# A nanobody's CDR3 against a UPF0033 domain

The surface covered by the nanobody comprised part of a helix, neighbouring strands and a short loop, and it mixed charged side chains with nonpolar ones. It belonged to a UPF0033 domain-containing protein from Spirochaetaceae. Structures and changes in binding were computed predictions, and none was checked by experiment.

Target sequence: MSKTDIQSNKTLELRDEVCPFTLAKSQQGLQELENGQILEVHLGNSESAANVPRSLDLEGHKVLSVDKLGRGHWKVLIEKAE

Starting nanobody: EVQLVESGGGLVEAGGSLRLSCVASGLTISEYTMAWFRQVPGQEREFVSHIRSRGGSTYYADSVKGRFTISRDNAKNAMYLQMNELKPDDTAVYYCAASDEDDDYSIYDWIYNFWGQGTQVTVSS

A model of the two together, with the target as the first chain:
């Protein structure tokens, strides 16, 4: 089973956003989820692809994957945790 | 079809040297950030070194700085890793990687689009 088989509960398209807005919107998206649910975030720059997963991990969420889908395009899957 | 093919791995005594090569086809290495990563089974992949497309600047993990040298030969479309003063802790499978991103985040494996098959380096004590 590949990482691309994981079905997300909520998807955010943030490729046109930059830090700190990518993080803030990702945090807001997670607030709308229950523990164990999965947020999918699409990011458009390396700074956000580094910062969003790291910050969410530090907040106690589980980063399932960070996948580069093309130039300037990363997909991040985050499981909301307790 | 992009292919990265590593060679030059092998068994060497501690204190010895090896030179790894990575020959690329389907891409022009001067347009990509090129990197070496290494992995011991059961451990996470570890950044070793990269050479940026912009300006050709090089960067090294602290564990190899001063002992390893990354270089590339654009005419041969090849990248090299000269490994001197090898230690048993350098034992790993070494991977060549390429990225179409050119920024300071190139120490992270998720930056890289293309990967080679790996070449085993074993350093005996």
């Amino acid at each position: 089973m590949s990482k691309t088989d994981i079905q997300s509960n909520k998807t955010l398209e943030l490729r046109d956003e930059v830090c700190p807005f990518t993080l803030a919107k990702s945090q807001q998206g997670l607030q709308e989820l229950e523990n164990g649910q999965i947020l999918e975030v699409h990011l458009g720059n390396s700074e956000s692809a580094a910062n969003v997963p790291r910050s969410l991990d530090l907040e106690g969420h589980k980063v399932l994957s960070v996948d580069k889908l093309g130039r300037g395009h990363w997909k991040v899957l985050i499981e909301k945790a307790e | 079809e992009v292919q990265l093919v590593e060679s030059g791995g092998g068994l060497v005594e501690a204190g010895g040297s090896l030179r790894l090569s990575c020959v690329a086809s389907g891409l022009t290495i001067s347009e990509y950030t090129m990197a070496w990563f290494r992995q011991v089974p059961g451990q996470e992949r570890e950044f070793v070194s990269h050479i940026r497309s912009r300006g050709g600047s090089t960067y090294y993990a602290d564990s190899v700085k001063g002992r390893f040298t990354i270089s590339r030969d654009n005419a041969k479309n090849a990248m090299y890793l000269q490994m001197n003063e090898l230690k048993p802790d350098d034992t790993a499978v070494y991977y060549c990687a390429a990225s179409d991103e050119d920024d300071d985040y190139s120490i992270y494996d998720w930056i890289y689009n293309f990967w080679g098959q790996g070449t085993q380096v074993t350093v005996s004590s």

Numbering runs sequentially along each chain, not by an antibody scheme. Residues numbered 100 and above are the binder's, all in its third complementarity-determining loop (CDR3), and lower numbers are the target's. Each candidate was built from the best design so far, the working design, and compared with it.

## The target's strand and flanking helix

The first candidate exchanged two acids through p.Asp100Glu and p.Glu101Asp. Both had formed salt bridges with the target's Lys68. Asp100 had also lain against Arg71 with a backbone hydrogen bond, while Glu101 had packed on Lys68 and Trp74 and hydrogen-bonded to the Gly72 backbone. The candidate ranked lower and was set aside. Asp101 preserved its predecessor's contacts, but Glu100, despite gaining a hydrogen bond to the Arg71 backbone, lost its salt bridge. Side-chain length, as well as charge, probably mattered here.

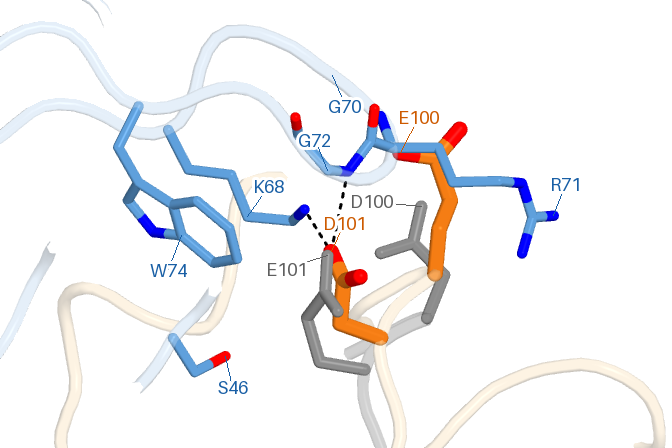
The mutations p.Asp100Glu and p.Glu101Asp near Lys68, Arg71 and Trp74, with old side chains gray, new ones orange and target residues blue. Throughout, dashed lines are the polar contacts of just the one model drawn; the text follows the consensus of the predictions, so the two can differ.

Next came p.Tyr105Phe and p.Asn113Arg. Tyr105 had rested on the target's helix at Ser46, Glu47 and Ala50, and Asn113 had packed only on Lys68. The modelled interaction became much stronger, and this candidate became the working design. Phe105 covered the same helical patch, while Arg113 extended along Lys68, Leu69 and Gly70. Asp100 now packed on Lys68 without a salt bridge. Arginine's longer reach plausibly helped, although the two mutations were not separated.

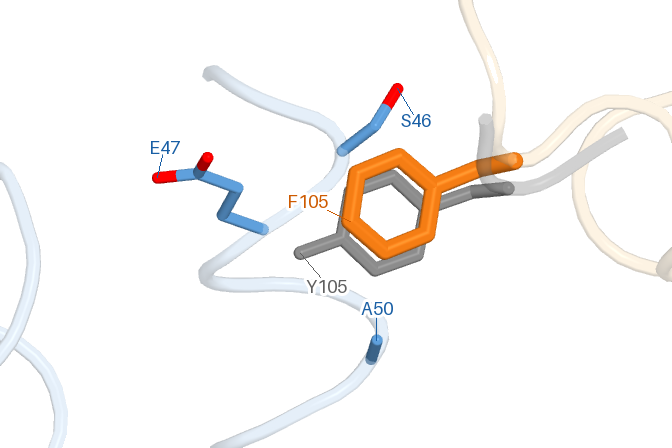
The mutation p.Tyr105Phe against Ser46, Glu47 and Ala50.

The following candidate combined p.Phe105Tyr, restoring the hydroxyl on the ring facing the helix, with p.Ile111Trp. Ile111 had only grazed the target's Ser46, Lys68 and Trp74. This pair was predicted to bind better and was carried forward. Tyr105 kept the helix contacts, and Trp111 hydrogen-bonded to Ser46, something isoleucine's side chain cannot do. Asp100 traded its packing on Lys68 for the salt bridge again and gained a hydrogen bond to the Arg71 backbone. These polar contacts may explain the gain, which evidently did not require phenylalanine at 105.

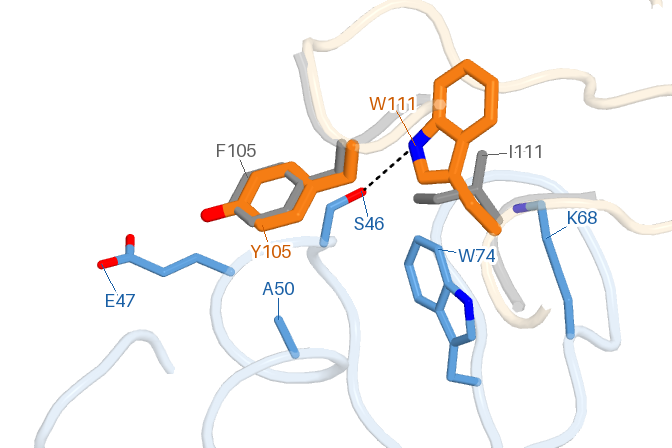
The mutations p.Phe105Tyr and p.Ile111Trp near Ser46, Glu47, Ala50 and Trp74.

## Polar contacts around Lys68 and Ser46

With p.Glu101Leu and p.Trp111Asn, a candidate replaced the acid paired with the target's Lys68 and the indole bonded to Ser46. It ranked far lower and was discarded. No reliable binding pose emerged, so its contacts were unknown. Leucine cannot form a salt bridge, and asparagine may have been too short to stand in for tryptophan.

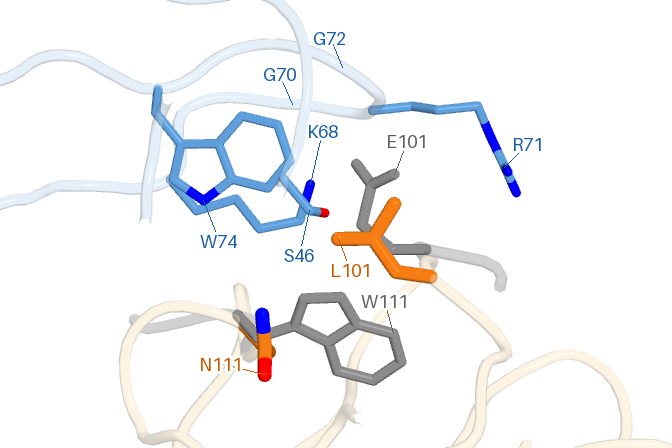
The mutations p.Glu101Leu and p.Trp111Asn, laid onto the earlier pose near Ser46, Lys68 and Trp74.

The pair p.Asp103Asn and p.Arg113Phe altered a hydrogen-bond partner of the target's Ser46 and the side chain running from Lys68 to Gly70. Predicted binding fell sharply, and the working design was retained. The nanobody could not be placed with confidence. Asparagine can still hydrogen-bond, but the lost charge may have mattered, or a rigid phenyl ring may have followed the strand less well than arginine.

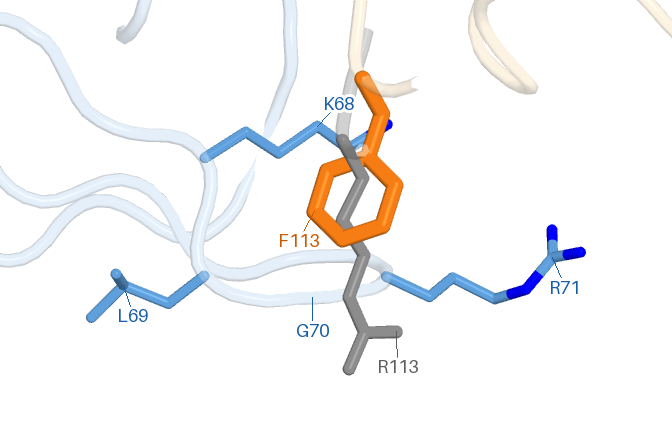
The mutation p.Arg113Phe beside Lys68, Leu69 and Gly70.

Another candidate carried p.Asp100Lys and p.Asp103Glu. Asp100 had engaged the target's Lys68 and Arg71, and Asp103 had bonded to Ser46. This was expected to be a much weaker binder and was dropped. Its pose was uncertain, but a lysine beside two positive target residues would probably be repelled. The longer acid at 103 may have added to the cost.

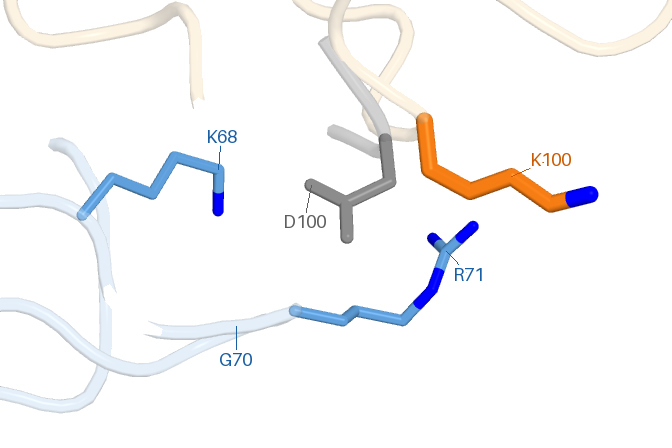
The mutation p.Asp100Lys, overlaid on the earlier pose beside Lys68 and Arg71.

The mutations p.Glu101Lys and p.Tyr105Phe changed the other acid bridging to the target's Lys68 and the ring on the helix. The candidate ranked much worse and was not kept. No dependable pose was found. Because Phe105 had been accommodated earlier, albeit alongside Ile111, the likelier cause was the positive charge introduced next to Lys68.

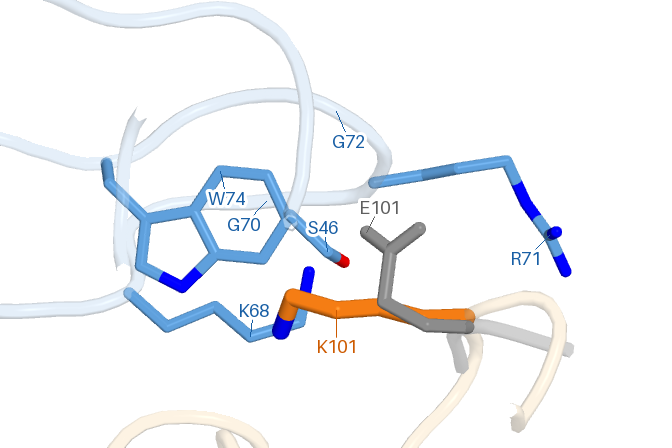
The mutation p.Glu101Lys, placed on the earlier pose near Lys68, Gly72 and Trp74.

In the next candidate, p.Tyr105Asp replaced the ring on the target's Ser46, Glu47 and Ala50, while p.Arg113Asn restored the original residue in place of the arginine spanning Lys68 to Gly70. The modelled interaction weakened greatly, so neither was adopted. The binding geometry was unresolved. Aspartate would offer little packing surface and bring negative charge near Glu47, and asparagine had previously reached only Lys68.

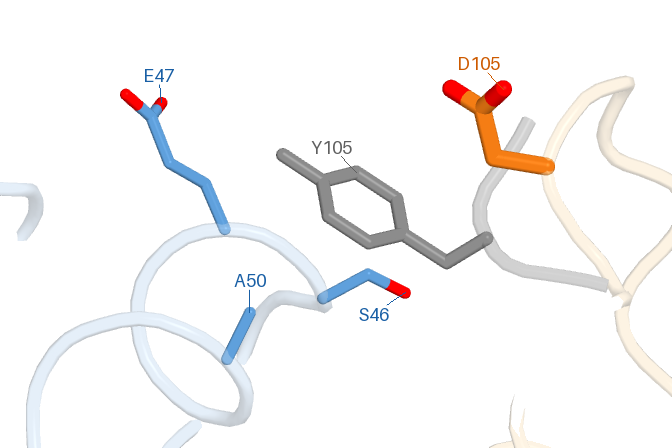
The mutation p.Tyr105Asp, superimposed on the earlier pose at Ser46, Glu47 and Ala50.

Two aspartates entered through p.Glu101Asp and p.Arg113Asp. Glu101 had contacted the target's Lys68, Gly72 and Trp74, and Arg113 had covered Lys68, Leu69 and Gly70. The candidate was predicted to bind far worse and was rejected. Both new acids formed salt bridges with Lys68, but the mutated positions lost their contacts with Leu69, Gly70, Gly72 and Trp74. Asp100 gained a salt bridge to Arg71 while losing packing and a hydrogen bond there, and Trp111 added a backbone hydrogen bond to Lys68. Extra charge pairs apparently did not compensate for reduced coverage.

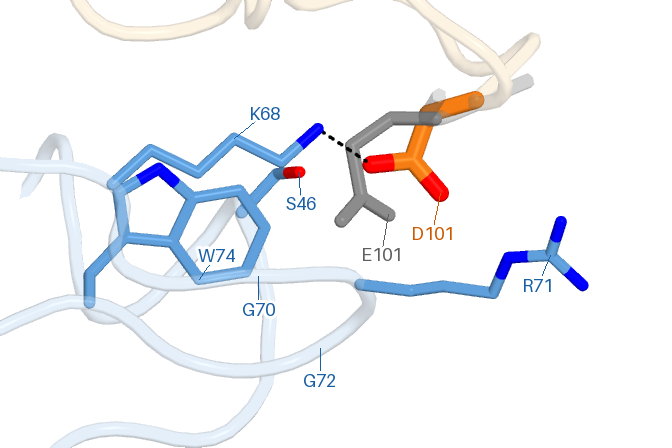
The mutation p.Glu101Asp near Lys68, Gly72 and Trp74.

## The helix face and the patch beside Trp74

One candidate paired p.Tyr105Ile, on the helix face, with p.Trp110Phe. Trp110 had spanned the target's Ser46, Ala49, Ala50, Val66 and Trp74, with a backbone hydrogen bond to Trp74. The ranking dropped steeply, and the working design stood. No trustworthy pose remained. Both replacements were nonpolar but smaller, which suggested that hydrophobicity without matching size and shape was insufficient.

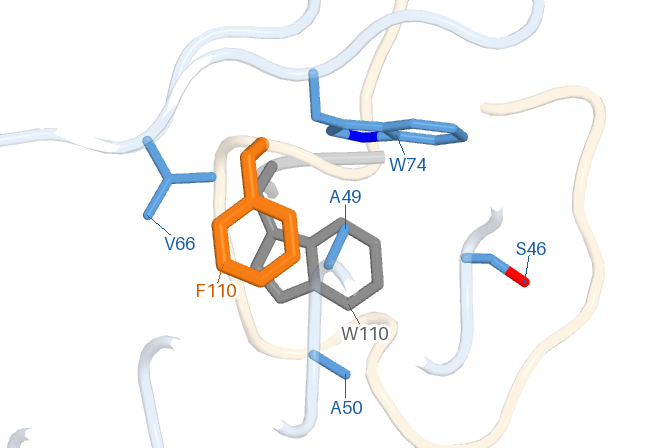
The mutation p.Trp110Phe among Ala49, Ala50, Val66 and Trp74.

Histidines were introduced by p.Tyr105His and p.Arg113His, at positions that had covered the target's helix and its Lys68 to Gly70 stretch, respectively. This candidate ranked lower and was passed over. His105 touched Ser46 but no longer Glu47 or Ala50, His113 reached Lys68 and Leu69 but not Gly70, and Asp100 lost its hydrogen bond to the Arg71 backbone. The compact rings seemed to preserve the pose while covering less of the target.

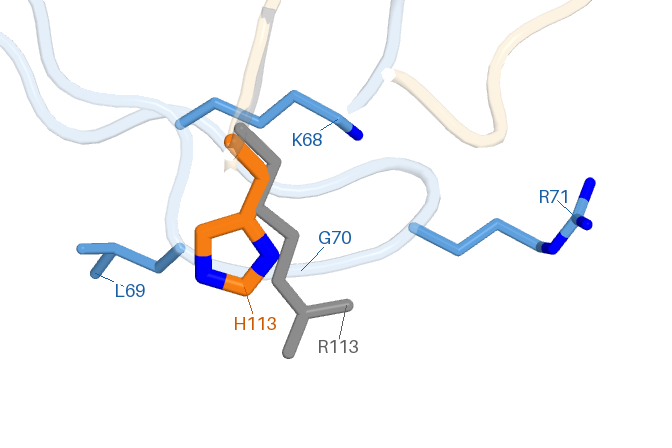
The mutation p.Arg113His alongside Lys68, Leu69 and Gly70.

The mutations p.Tyr105Lys and p.Trp110Glu put charges in place of two rings that had shared the target's Ser46 and Ala50. A much weaker binder was expected, and both were abandoned. The model gave no convincing placement. Although lysine might have paired with Glu47, burying glutamate against alanines and Val66 would probably carry a heavy desolvation cost.

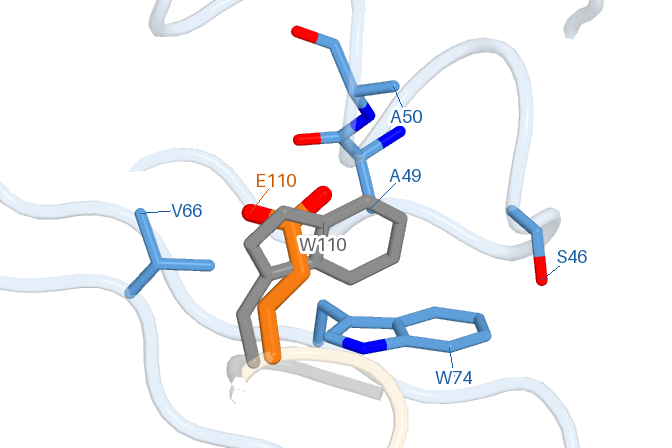
The mutation p.Trp110Glu, laid onto the earlier pose near Ala49, Val66 and Trp74.

The adjacent tryptophans were changed by p.Trp110Tyr and p.Trp111Leu. One had filled the patch between the target's helix and strands, and the other had bonded to Ser46. The candidate ranked far below the working design, which was kept. Its contacts could not be assigned reliably. Tyrosine may have filled the patch less completely, and leucine has no side-chain hydrogen-bond donor.

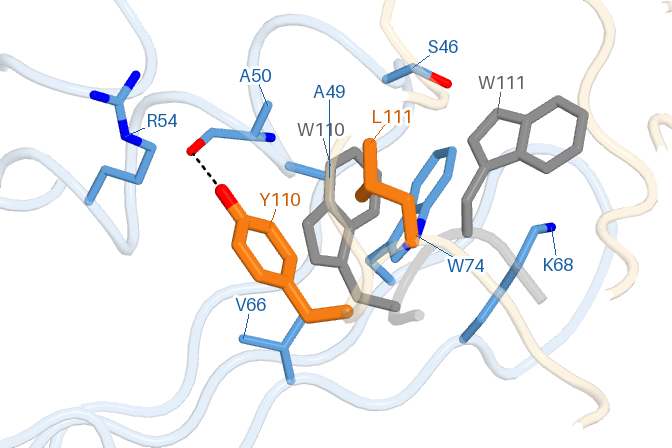
The mutations p.Trp110Tyr and p.Trp111Leu near Ser46, Ala50, Val66 and Trp74.

Another combination, p.Glu101Asp with p.Tyr105Arg, shortened an acid paired with the target's Lys68 and replaced the ring lying over Glu47. It was predicted to bind much worse and went no further. The pose was indeterminate. Asp101 had allowed a pose twice before, which cast suspicion on Arg105, although both of those candidates had also ranked lower.

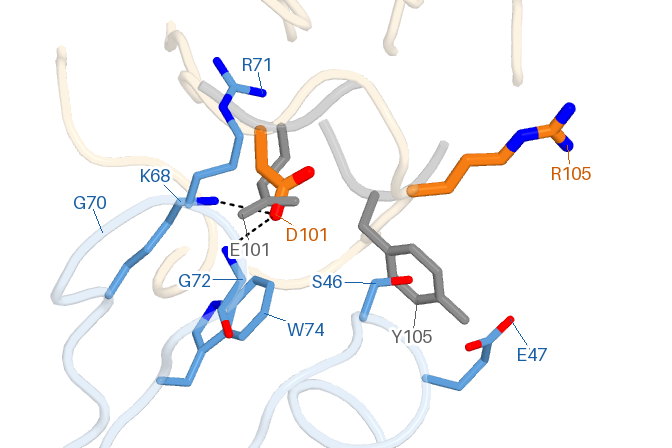
The mutations p.Glu101Asp and p.Tyr105Arg near Glu47, Lys68 and Trp74.

## Around the target's Ser46

Two conservative mutations, p.Asp103Glu and p.Tyr105Phe, affected a residue hydrogen-bonded to the target's Ser46 and one packed against it. The modelled interaction was far weaker, and the pair was discarded. No pose was well supported. Given the earlier tolerance of Phe105, glutamate's extra methylene may have disturbed the hydrogen bond or the loop's shape, but no contacts were available to show this.

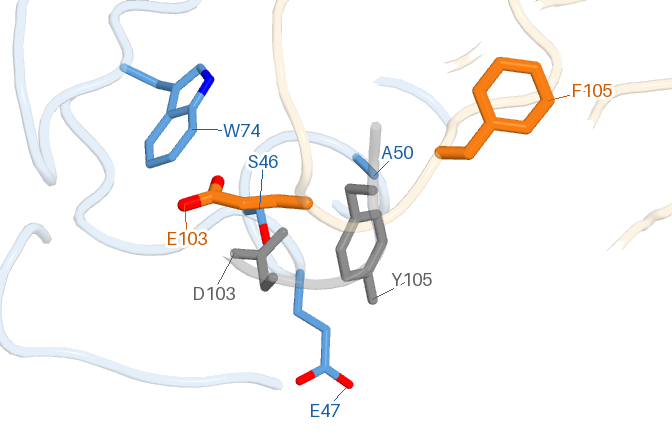
The mutations p.Asp103Glu and p.Tyr105Phe beside Ser46, Glu47 and Ala50.

The same two residues on the target's helix exchanged identities through p.Asp103Tyr and p.Tyr105Asp. This candidate ranked much lower and was not retained. The nanobody adopted a different pose, in which Tyr103 merely brushed Lys68 and Trp74 and Asp105 formed a salt bridge with the target's Arg54. The arrangement of acid and ring therefore seemed to matter, since the loop's composition was unchanged.

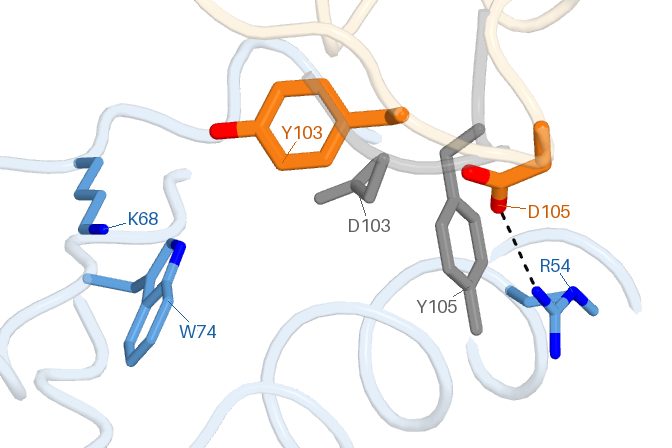
The mutations p.Asp103Tyr and p.Tyr105Asp, with the old binder laid onto the new pose near Arg54, Lys68 and Trp74.

A further candidate joined p.Tyr105Gln, at the helix contact, with p.Tyr112Arg, at a residue that had scarcely reached the target's Lys68. Predicted binding was far worse, leaving the working design unchanged. The complex could not be modelled confidently. Glutamine lacks a flat aromatic face, and arginine may have been repelled by Lys68 or removed support that Tyr112 gave the loop.

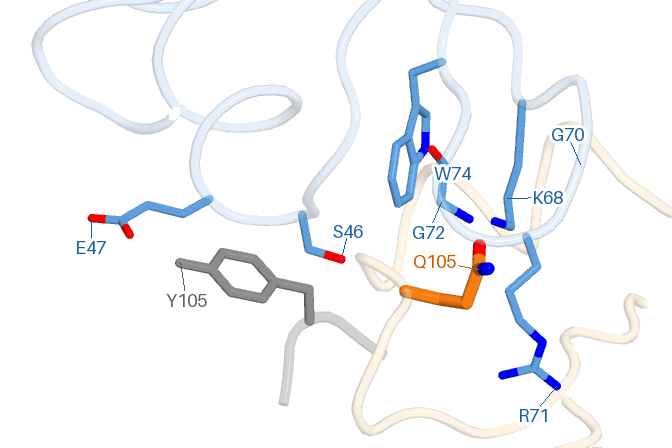
The mutation p.Tyr105Gln, overlaid on the earlier pose near Ser46 and Glu47.

## The resulting interface

The best design was the third candidate, which differed from the start by p.Ile111Trp and p.Asn113Arg. It ranked far higher than the starting nanobody, and its interface was predicted with confidence.

Final nanobody: EVQLVESGGGLVEAGGSLRLSCVASGLTISEYTMAWFRQVPGQEREFVSHIRSRGGSTYYADSVKGRFTISRDNAKNAMYLQMNELKPDDTAVYYCAASDEDDDYSIYDWWYRFWGQGTQVTVSS

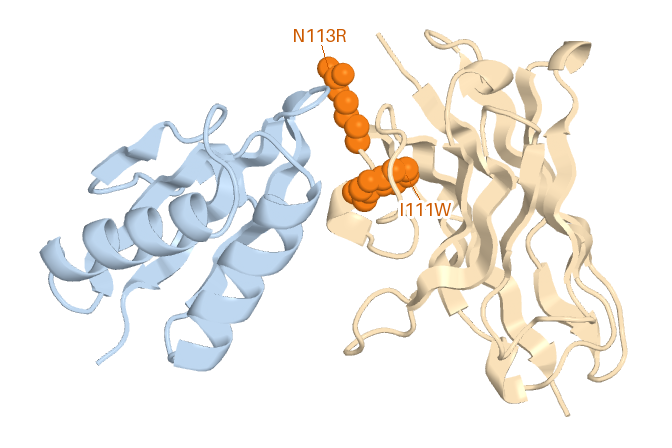
The whole final complex, with the target pale blue, the binder pale orange and the side chains that differ from the start as orange spheres.

On the target's basic strand and loop, the predictions favored the binder's Asp100 and Glu101 as partners for Lys68, with further contacts to Arg71, Gly72 and Trp74, and a long arginine at 113 reaching Leu69 and Gly70. On the helix, they favored tyrosine, or possibly phenylalanine, at 105, with Asp103 and Trp111 hydrogen-bonding to Ser46. Between these regions, they favored a full-sized tryptophan at 110 over Ala49, Ala50, Val66 and Trp74.

Because mutations came in pairs, individual contributions remained inferences. The predictions nevertheless argued against positive charge at 100 or 101, altered acid lengths, smaller or charged replacements for the aromatic rings, and salt bridges gained at the expense of packing.